Client: The site on this bacterial Bro-N domain-containing protein mixes greasy side chains with charged and hydrogen-bonding groups. How does a binder cover the former without stripping water from the latter and leaving them unpaired?

The target sequence is: MVDKPNKLIVFQSKEIRRIWHEDEWYYSVVDIVAALTDSTNPRDYWYKMKIRVKEEDGFEPSTVCRQLKVEAPDGKMRATDCSNTEGVLRIIQ

The starting minibinder, of 85 residues, is: VSLGERKIAKIFKRQKKKIIKENKKNYKKGKRLYRRAMKEFAKALRRFKRSGGSKEEEDSFLYYLILYTKAMRKTLKEFKKAEKQ

Backbone model:
């Protein structure tokens, strides 16, 4: 079996986790939000962002996200919202 | 309140309104440029994928997408902050 290892993208000293899924890279959305906003609480920012985007634009972010397991800081694999590059573009607009 | 103080207050109000109006115009223009940039990124991504583009190069695309989006959001925040004053 040939698996692509999970990799990190480093953006201005912030790590963005990714996982290979369905023949493309999916990126942790919370990590994207952390890199984009410099928020000290990016999980809370993402939660509020999902609500705002749905209420204001009628767009539900779950339509472009997958719950995929990525390595958490404690070394355990945990499911989190992940999206491919197209989905990221849709989310951050 | 003296007549002189009343005149100064009117001038201050007038200048404040002028500054707010100019910053609102810049914020509106900045939002249009932001949306245009997002459309161009989406077009570039679709062309890249359609041509059988490298999956390894998609990380570079994401990196620059975040870099430019972050810079544009910073600029829009400054215009919006100035608009409220």
């Amino acid at each position: 079996m040939v698996d692509k290892p999970n990799k990190l993208i480093v953006f201005q000293s912030k790590e963005i986790r990714r996982i290979w899924h369905e023949d493309e890279w999916y990126y942790s959305v919370v990590d994207i939000v952390a890199a984009l906003t410099d928020s000290t609480n990016p999980r809370d920012y993402w939660y509020k962002m999902k609500i705002r985007v749905k209420e204001e634009d009628g767009f539900e972010p779950s339509t472009v996200c997958r719950q995929l397991k990525v390595e958490a800081p404690d070394g355990k694999m945990r499911a989190t919202d992940c999206s491919n590059t197209e989905g990221v573009l849709r989310i951050i607009q | 309140v003296s007549l002189g103080e009343r005149k100064i207050a009117k001038i201050f109000k007038r200048q404040k309104k002028k500054i707010i109006k100019e910053n609102k115009k810049n914020y509106k223009k900045g939002k249009r440029l932001y949306r245009r940039a997002m459309k161009e990124f989406a077009k570039a991504l679709r062309r890249f994928k359609r041509s059988g583009g490298s999956k390894e190069e998609e990380d570079s695309f994401l990196y620059y997408l975040i870099l430019y989006t972050k810079a544009m959001r910073k600029t829009l925040k400054e215009f919006k902050k100035a608009e409220k004053q």

Consultant: It meets the site with its second and third helices, and each change tests that balance against the working design, the best so far. Every structure and outcome here is computed from a prediction of the binding interface, not measured.

Client: Take binder methionine 38 to valine and leucine 62 to aspartate. Met38 rests on target Gln93, and Leu62 on target Tyr27 and Val88.

Consultant: The pair is computed to be strongly unfavorable, with no reliable binding arrangement. Losing nonpolar contact while introducing a charge may be costly in this setting, but the two effects cannot be separated.

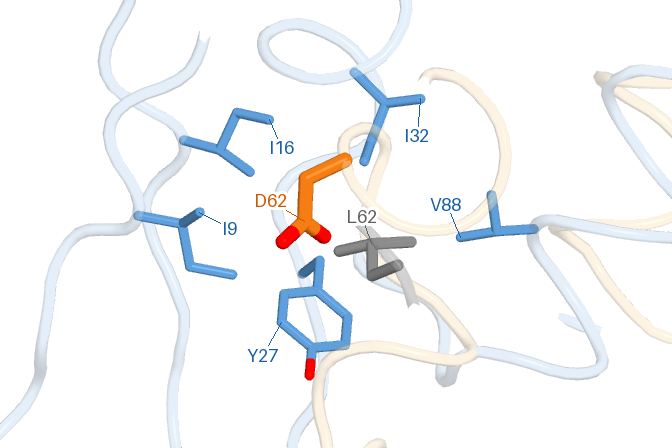
Leucine 62 to aspartate, overlaid on the earlier pose near target Tyr27 and Val88, with the old side chain gray, the new orange and target residues blue. Dashes in these pictures mark polar contacts in a single prediction; the text follows the consensus of the predictions, so the two can differ.

Client: What about binder lysine 39 to arginine? Lys39, on the second helix, has no lasting target contact.

Consultant: That is computed to be neutral. Arginine finds no steady partner either, so the starting design stays.

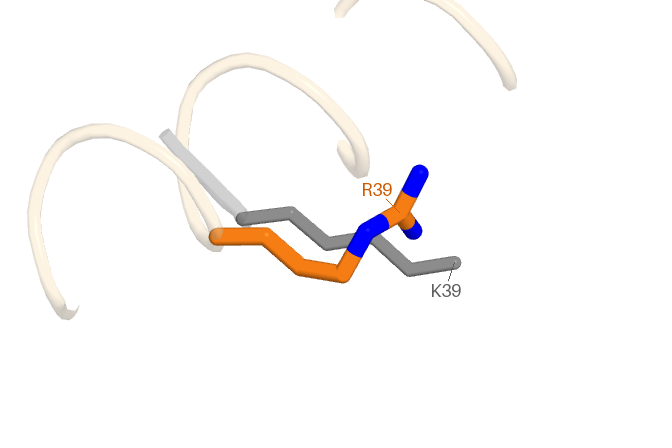
Lysine 39 to arginine, with no target residue near enough to draw.

Client: And binder leucine 45 to arginine with aspartate 59 to tyrosine? Leu45 touches target Thr85, Glu86 and Leu89, while Asp59 forms a salt bridge with target Arg18 and a hydrogen bond to Tyr27.

Consultant: This design is computed to be strongly unfavorable, and its placement is uncertain. It plausibly suffers from giving up a nonpolar contact and a charge pair together.

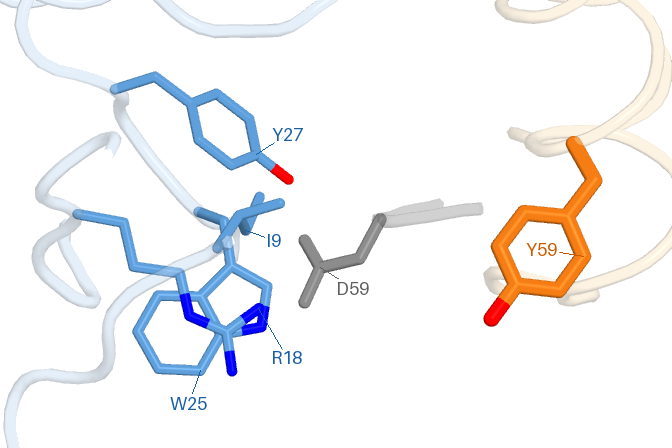
Aspartate 59 to tyrosine, overlaid on the earlier pose near target Arg18 and Tyr27.

Client: Consider binder leucine 62 to phenylalanine, lysine 70 to leucine and arginine 73 to phenylalanine. On the target, Leu62 meets Tyr27 and Val88; Lys70 touches Phe11 and Leu36, hydrogen-bonds to Gln12 and the Ala35 backbone, and pairs with Asp38; Arg73 touches Leu36 and hydrogen-bonds to Tyr45.

Consultant: Together they are computed to be strongly unfavorable. No dependable complex emerges, perhaps because the replacements cannot make those polar bonds.

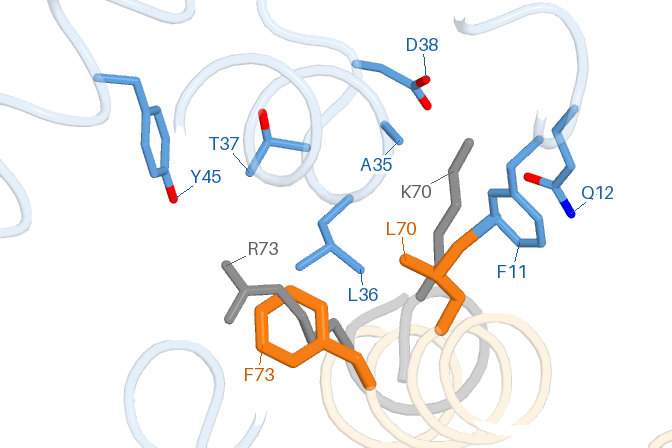
Lysine 70 to leucine and arginine 73 to phenylalanine, near target Gln12, Asp38 and Tyr45.

Client: Suppose binder arginine 73 to phenylalanine comes with leucine 67 to lysine. Arg73 contacts target Leu36 and Tyr45, and Leu67 lies against target Phe11.

Consultant: The result is computed to be unfavorable, without a trustworthy pose. Lysine may suit the aromatic neighbor less well than leucine, though either change could be responsible.

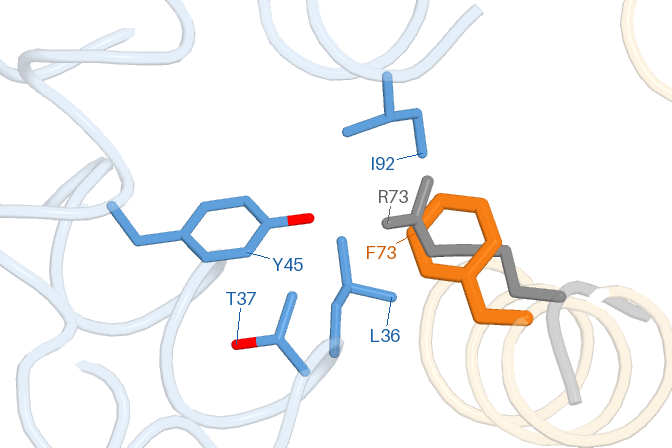
Arginine 73 to phenylalanine, near target Leu36, Thr37, Tyr45 and Ile92.

Client: How about binder lysine 55 to arginine and isoleucine 66 to serine? Lys55 touches target Trp20 and bonds to the Asp23 backbone. Ile66 sits against target Phe11, Ile32 and Ala35.

Consultant: These are computed to be unfavorable, leaving the placement unresolved. Small, polar serine probably covers that greasy patch poorly, but its effect is not isolated.

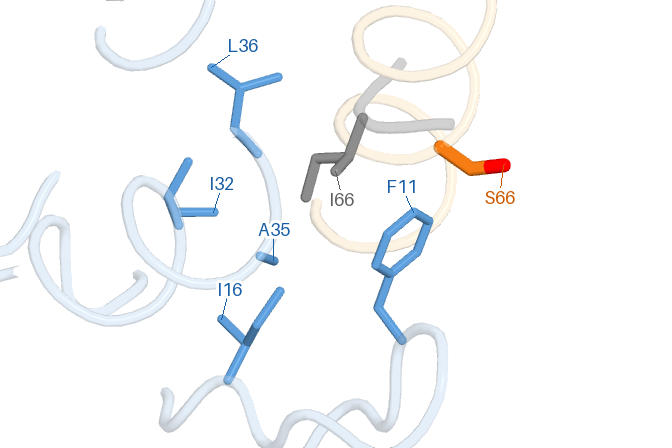
Isoleucine 66 to serine, overlaid on the earlier pose near target Phe11, Ile32 and Ala35.

Client: And binder leucine 45 to asparagine with isoleucine 66 to methionine? Ile66 covers that same patch, and Leu45 meets target Thr85, Glu86 and Leu89.

Consultant: The combination is computed to be strongly unfavorable. There are no reliable contacts to read, although asparagine's polarity or methionine's flexibility might contribute.

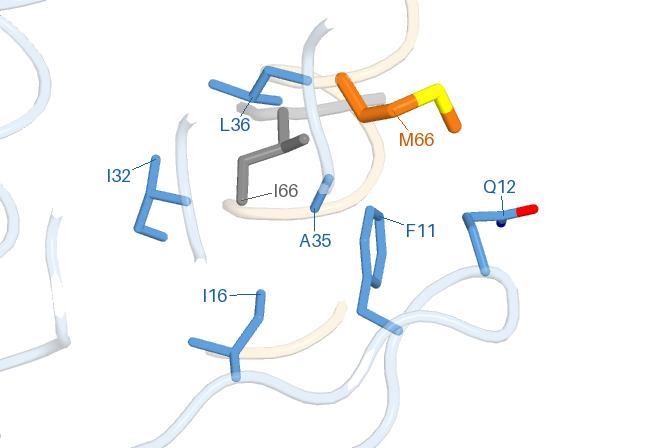
Isoleucine 66 to methionine, near target Phe11, Ile32 and Leu36.

Client: What does binder isoleucine 66 to leucine do alone, where isoleucine touches target Phe11, Ile32 and Ala35?

Consultant: It is computed to be favorable and enters the working design. Leu66 keeps target Phe11 and Ile32 and reaches Leu36 in place of Ala35. Elsewhere, binder Arg46 gains a salt bridge to target Glu86, and binder Arg73 leaves Leu36. Branching one carbon farther from the backbone may fit the patch better, and leucine generally suits helices.

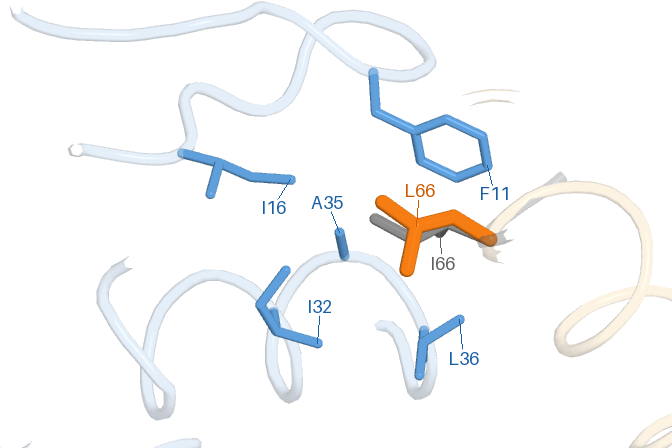
Isoleucine 66 to leucine, near target Phe11, Ile32 and Leu36.

Client: With Leu66 in place, what of binder lysine 39 to arginine? The lysine still lacks a steady partner.

Consultant: The effect is computed to be negligible, so the change is not kept. Arg39 makes no lasting contact. The bridge from binder Arg46 to target Glu86 disappears, suggesting that it matters little here.

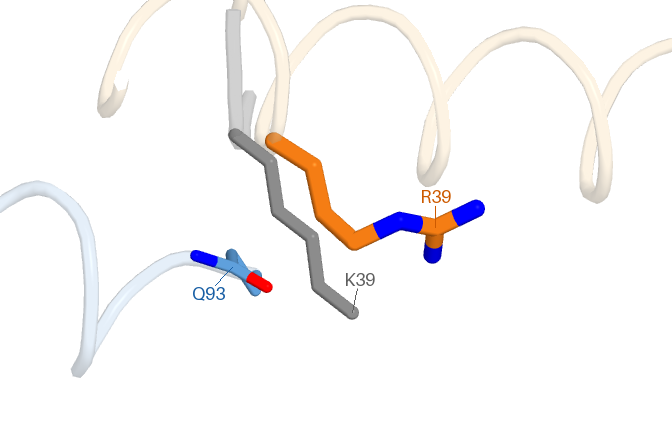
Lysine 39 to arginine, near target Gln93.

Client: Take binder leucine 62 to histidine and arginine 73 to glutamate. Leu62 now rests on target Tyr27, and Arg73 hydrogen-bonds to target Tyr45.

Consultant: That pairing is computed to be strongly unfavorable, with no convincing pose. Histidine may fit poorly, or the charge reversal may clash with nearby acidic target groups.

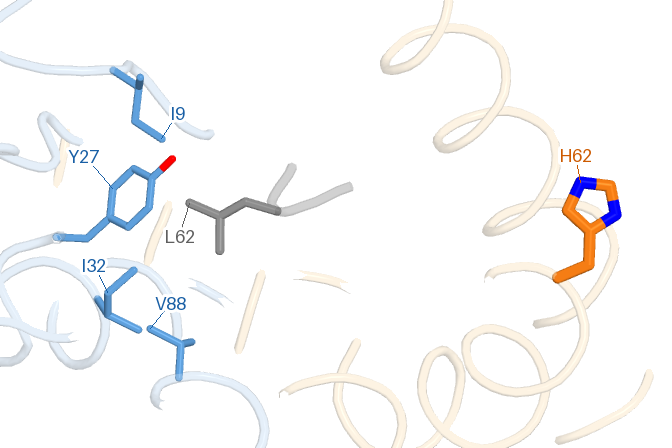
Leucine 62 to histidine, overlaid on the earlier pose near target Tyr27 and Val88.

Client: What about binder lysine 13 to arginine, leucine 45 to phenylalanine and glutamate 58 to glutamine? Lys13, on the first helix, has no steady contact. Leu45 touches target Thr85 and Glu86, and Glu58 lies near target Glu24.

Consultant: This set is computed to be favorable, and all three carry forward. Arg13 stays unengaged, Phe45 keeps leucine's partners, and Gln58 settles against target Trp20 and Glu24. Binder Lys55 gains contact and a backbone hydrogen bond with target Trp25, while binder Leu62 reaches target Ile32. Relief of repulsion between the glutamates is a plausible reason, though no change is isolated.

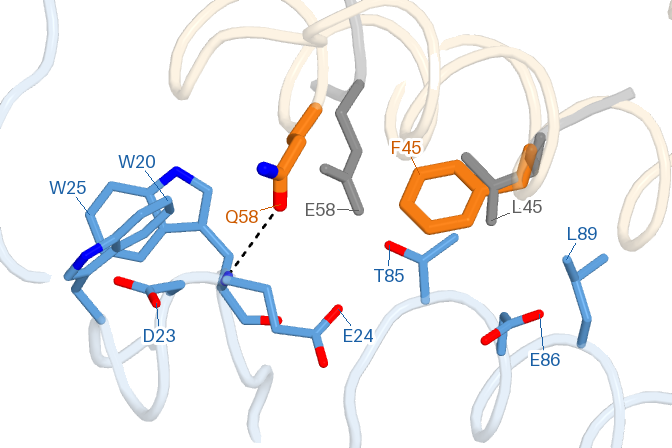
Glutamate 58 to glutamine and leucine 45 to phenylalanine, near target Trp20, Glu24, Thr85 and Glu86.

Client: And binder glutamate 22 to alanine with aspartate 59 to serine? Glu22 is in a loop without steady contacts, while Asp59 bonds to target Arg18 and Tyr27.

Consultant: Computed to be favorable as a pair, both join the working design. Ala22 has no lasting partner, Ser59 hydrogen-bonds to target Arg18 and Trp25, and binder Lys70 loses touch with target Leu36. Serine may keep polar bonding at a lower cost in shed water. Both changes also remove negative charge, which could help against an acidic site.

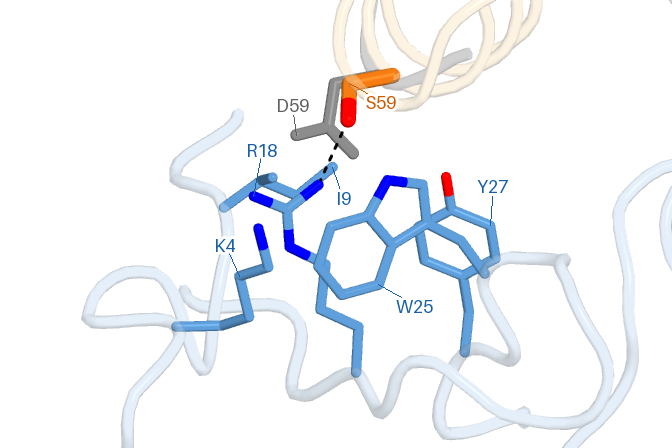
Aspartate 59 to serine, near target Arg18, Trp25 and Tyr27.

Client: How does binder leucine 62 to aspartate fare by itself? The leucine lies against target Tyr27.

Consultant: Alone, it is computed to be strongly unfavorable, and the binder has no well-defined placement. In this background, the carboxylate may lose water without gaining enough bonds in return.

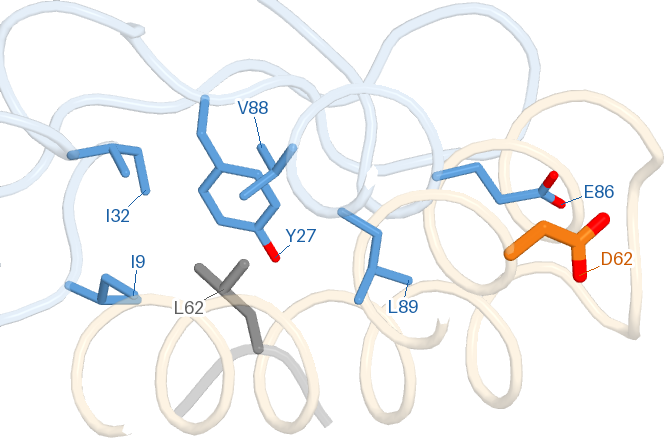
Leucine 62 to aspartate, overlaid on the earlier pose near target Tyr27, Ile32 and Val88.

Client: Consider binder phenylalanine 41 to leucine, lysine 55 to leucine and glutamine 58 to isoleucine. On the target, Phe41 touches Leu89, Lys55 touches Trp20 and Trp25 with a backbone bond to the latter, and Gln58 meets Trp20 and Glu24.

Consultant: The trio is computed to be strongly unfavorable. Leu41 disengages, Leu55 retains only Trp20, and Ile58 just grazes target Thr85. Binder Lys70 regains target Leu36, but binder Arg46 loses its salt bridge. The accumulated losses probably explain the decline.

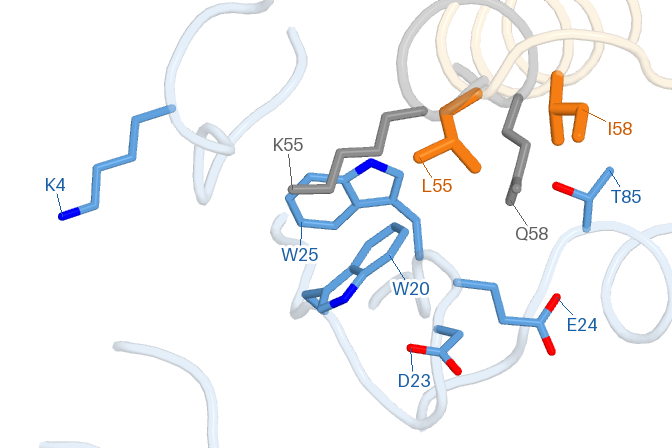
Lysine 55 to leucine and glutamine 58 to isoleucine, near target Trp20, Glu24 and Trp25.

Client: What of binder lysine 39 to arginine with leucine 65 to alanine? Lys39 has no steady partner, and Leu65 contacts target Leu89 and Ile92.

Consultant: This is computed to be strongly unfavorable. Ala65 only brushes Leu89, and Arg39 scarcely reaches target Gln93. Gains elsewhere, including a bridge from binder Arg35 to target Asp57, do not compensate. Since Arg39 alone is neutral in earlier designs, the lost nonpolar bulk at 65 is the likely cause.

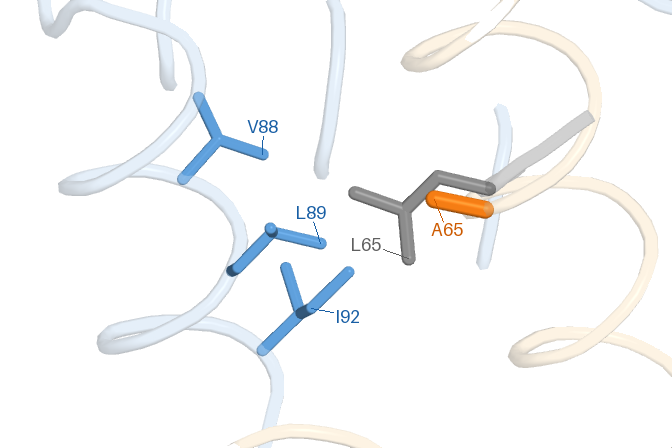
Leucine 65 to alanine, near target Val88, Leu89 and Ile92.

Client: And binder leucine 62 to aspartate with arginine 73 to phenylalanine? Leu62 touches target Tyr27, and Arg73 bonds to target Tyr45.

Consultant: The pair is computed to be favorable, and both carry forward. Asp62 hydrogen-bonds to target Tyr27 and Thr85, while Phe73 lies against target Thr37, Ile92 and Gln93. Binder Lys31 gains bonds to target Glu56 and Gln93, binder Met38 moves from target Ile92 and Gln93 to Leu89, and binder Tyr34 leaves Gln93.

Asp62 alone is strongly unfavorable in this same background, so Phe73 may shift the binder enough for the carboxylate to find hydroxyl partners. Phe73 never appears alone, however, and its other combinations are unfavorable.

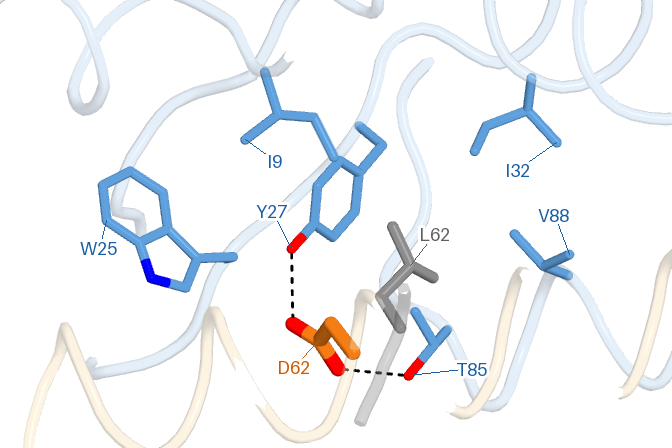
Leucine 62 to aspartate, near target Tyr27, Thr85 and Val88.

Client: What about binder alanine 42 to lysine? The alanine lightly contacts target Glu86 and Leu89.

Consultant: That change is computed to be strongly unfavorable. Lys42 rests on Leu89 without pairing with Glu86. Binder Phe45 gains target Thr85, but binder Lys31, Met38 and Leu66 each lose a contact. The long, charged side chain probably crowds a close approach.

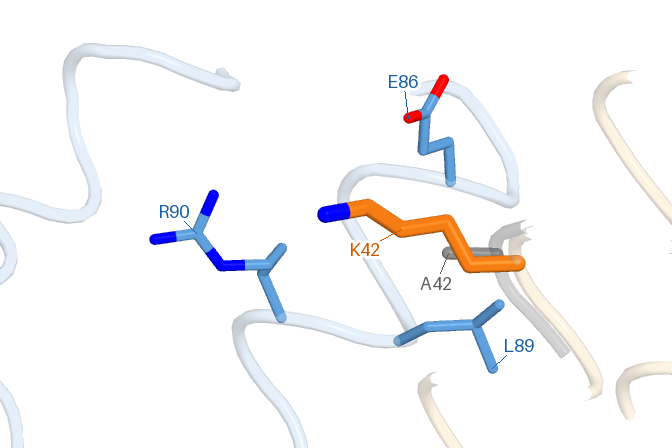
Alanine 42 to lysine, near target Glu86, Leu89 and Arg90.

Client: Take binder phenylalanine 41 to isoleucine and arginine 46 to valine. Phe41 touches target Leu89, and Arg46 forms a salt bridge with target Glu86.

Consultant: The design is computed to be unfavorable. Ile41 makes no steady contact, and Val46 touches Glu86 but cannot pair with its charge. Binder Thr69 also leaves Leu89. Thinner coverage of Leu89, the missing bridge or both could be responsible.

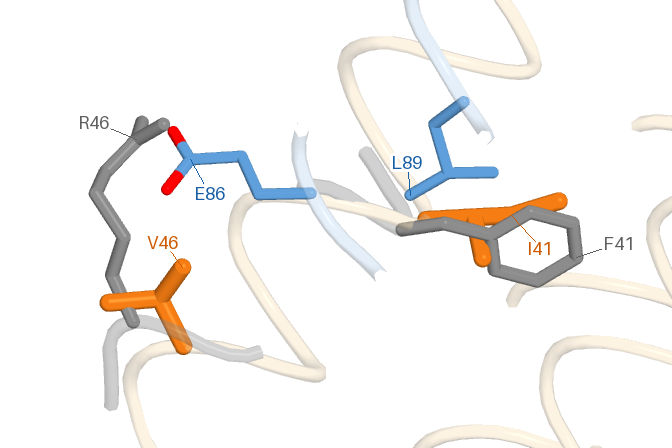
Arginine 46 to valine and phenylalanine 41 to isoleucine, near target Glu86 and Leu89.

Client: Which design comes out best overall?

Consultant: The working design carrying Arg13, Ala22, Phe45, Gln58, Ser59, Asp62, Leu66 and Phe73. It is computed to be far more favorable than the start, and its interface is confidently predicted.

Its sequence is: VSLGERKIAKIFRRQKKKIIKANKKNYKKGKRLYRRAMKEFAKAFRRFKRSGGSKEEQSSFDYYLLLYTKAMFKTLKEFKKAEKQ

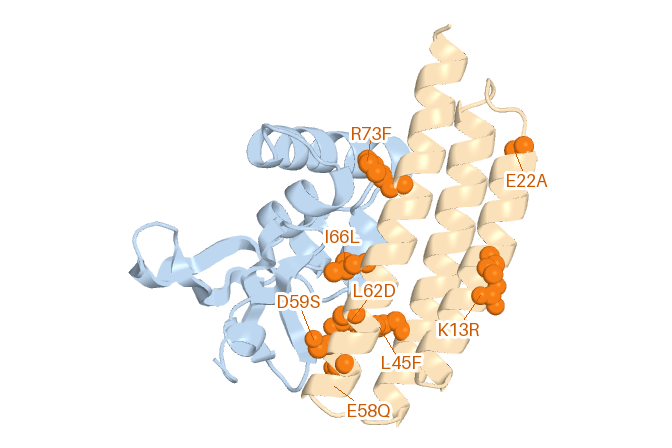
The whole final complex, with the target pale blue, the binder pale orange and side chains that differ from the start as orange spheres.

Client: So what does this target want from a binder?

Consultant: The predictions favor well-fitted nonpolar side chains over two patches: binder Leu66 against target Phe11, Ile32 and Leu36, with binder Tyr63 and Leu67 also on Phe11, and binder Leu65 and Phe41 against target Leu89, beside a small residue at binder position 42.

Around these, they favor neutral polar groups at binder 58 and 59, near target Glu24 and Arg18 respectively. The best model also has binder Lys55 along the target's Trp20 and Trp25, binder Phe45 and Arg46 at target Glu86, and binder Lys70 paired with target Asp38, although support for these comes from combined changes.

They disfavor shrinking binder Leu65, putting lysine at 42, and combinations that make 45, 66 or 67 polar. At binder 62, they favor leucine over the alternatives tried, except when aspartate comes with Phe73 and bonds to target Tyr27 and Thr85, so those two are best kept together.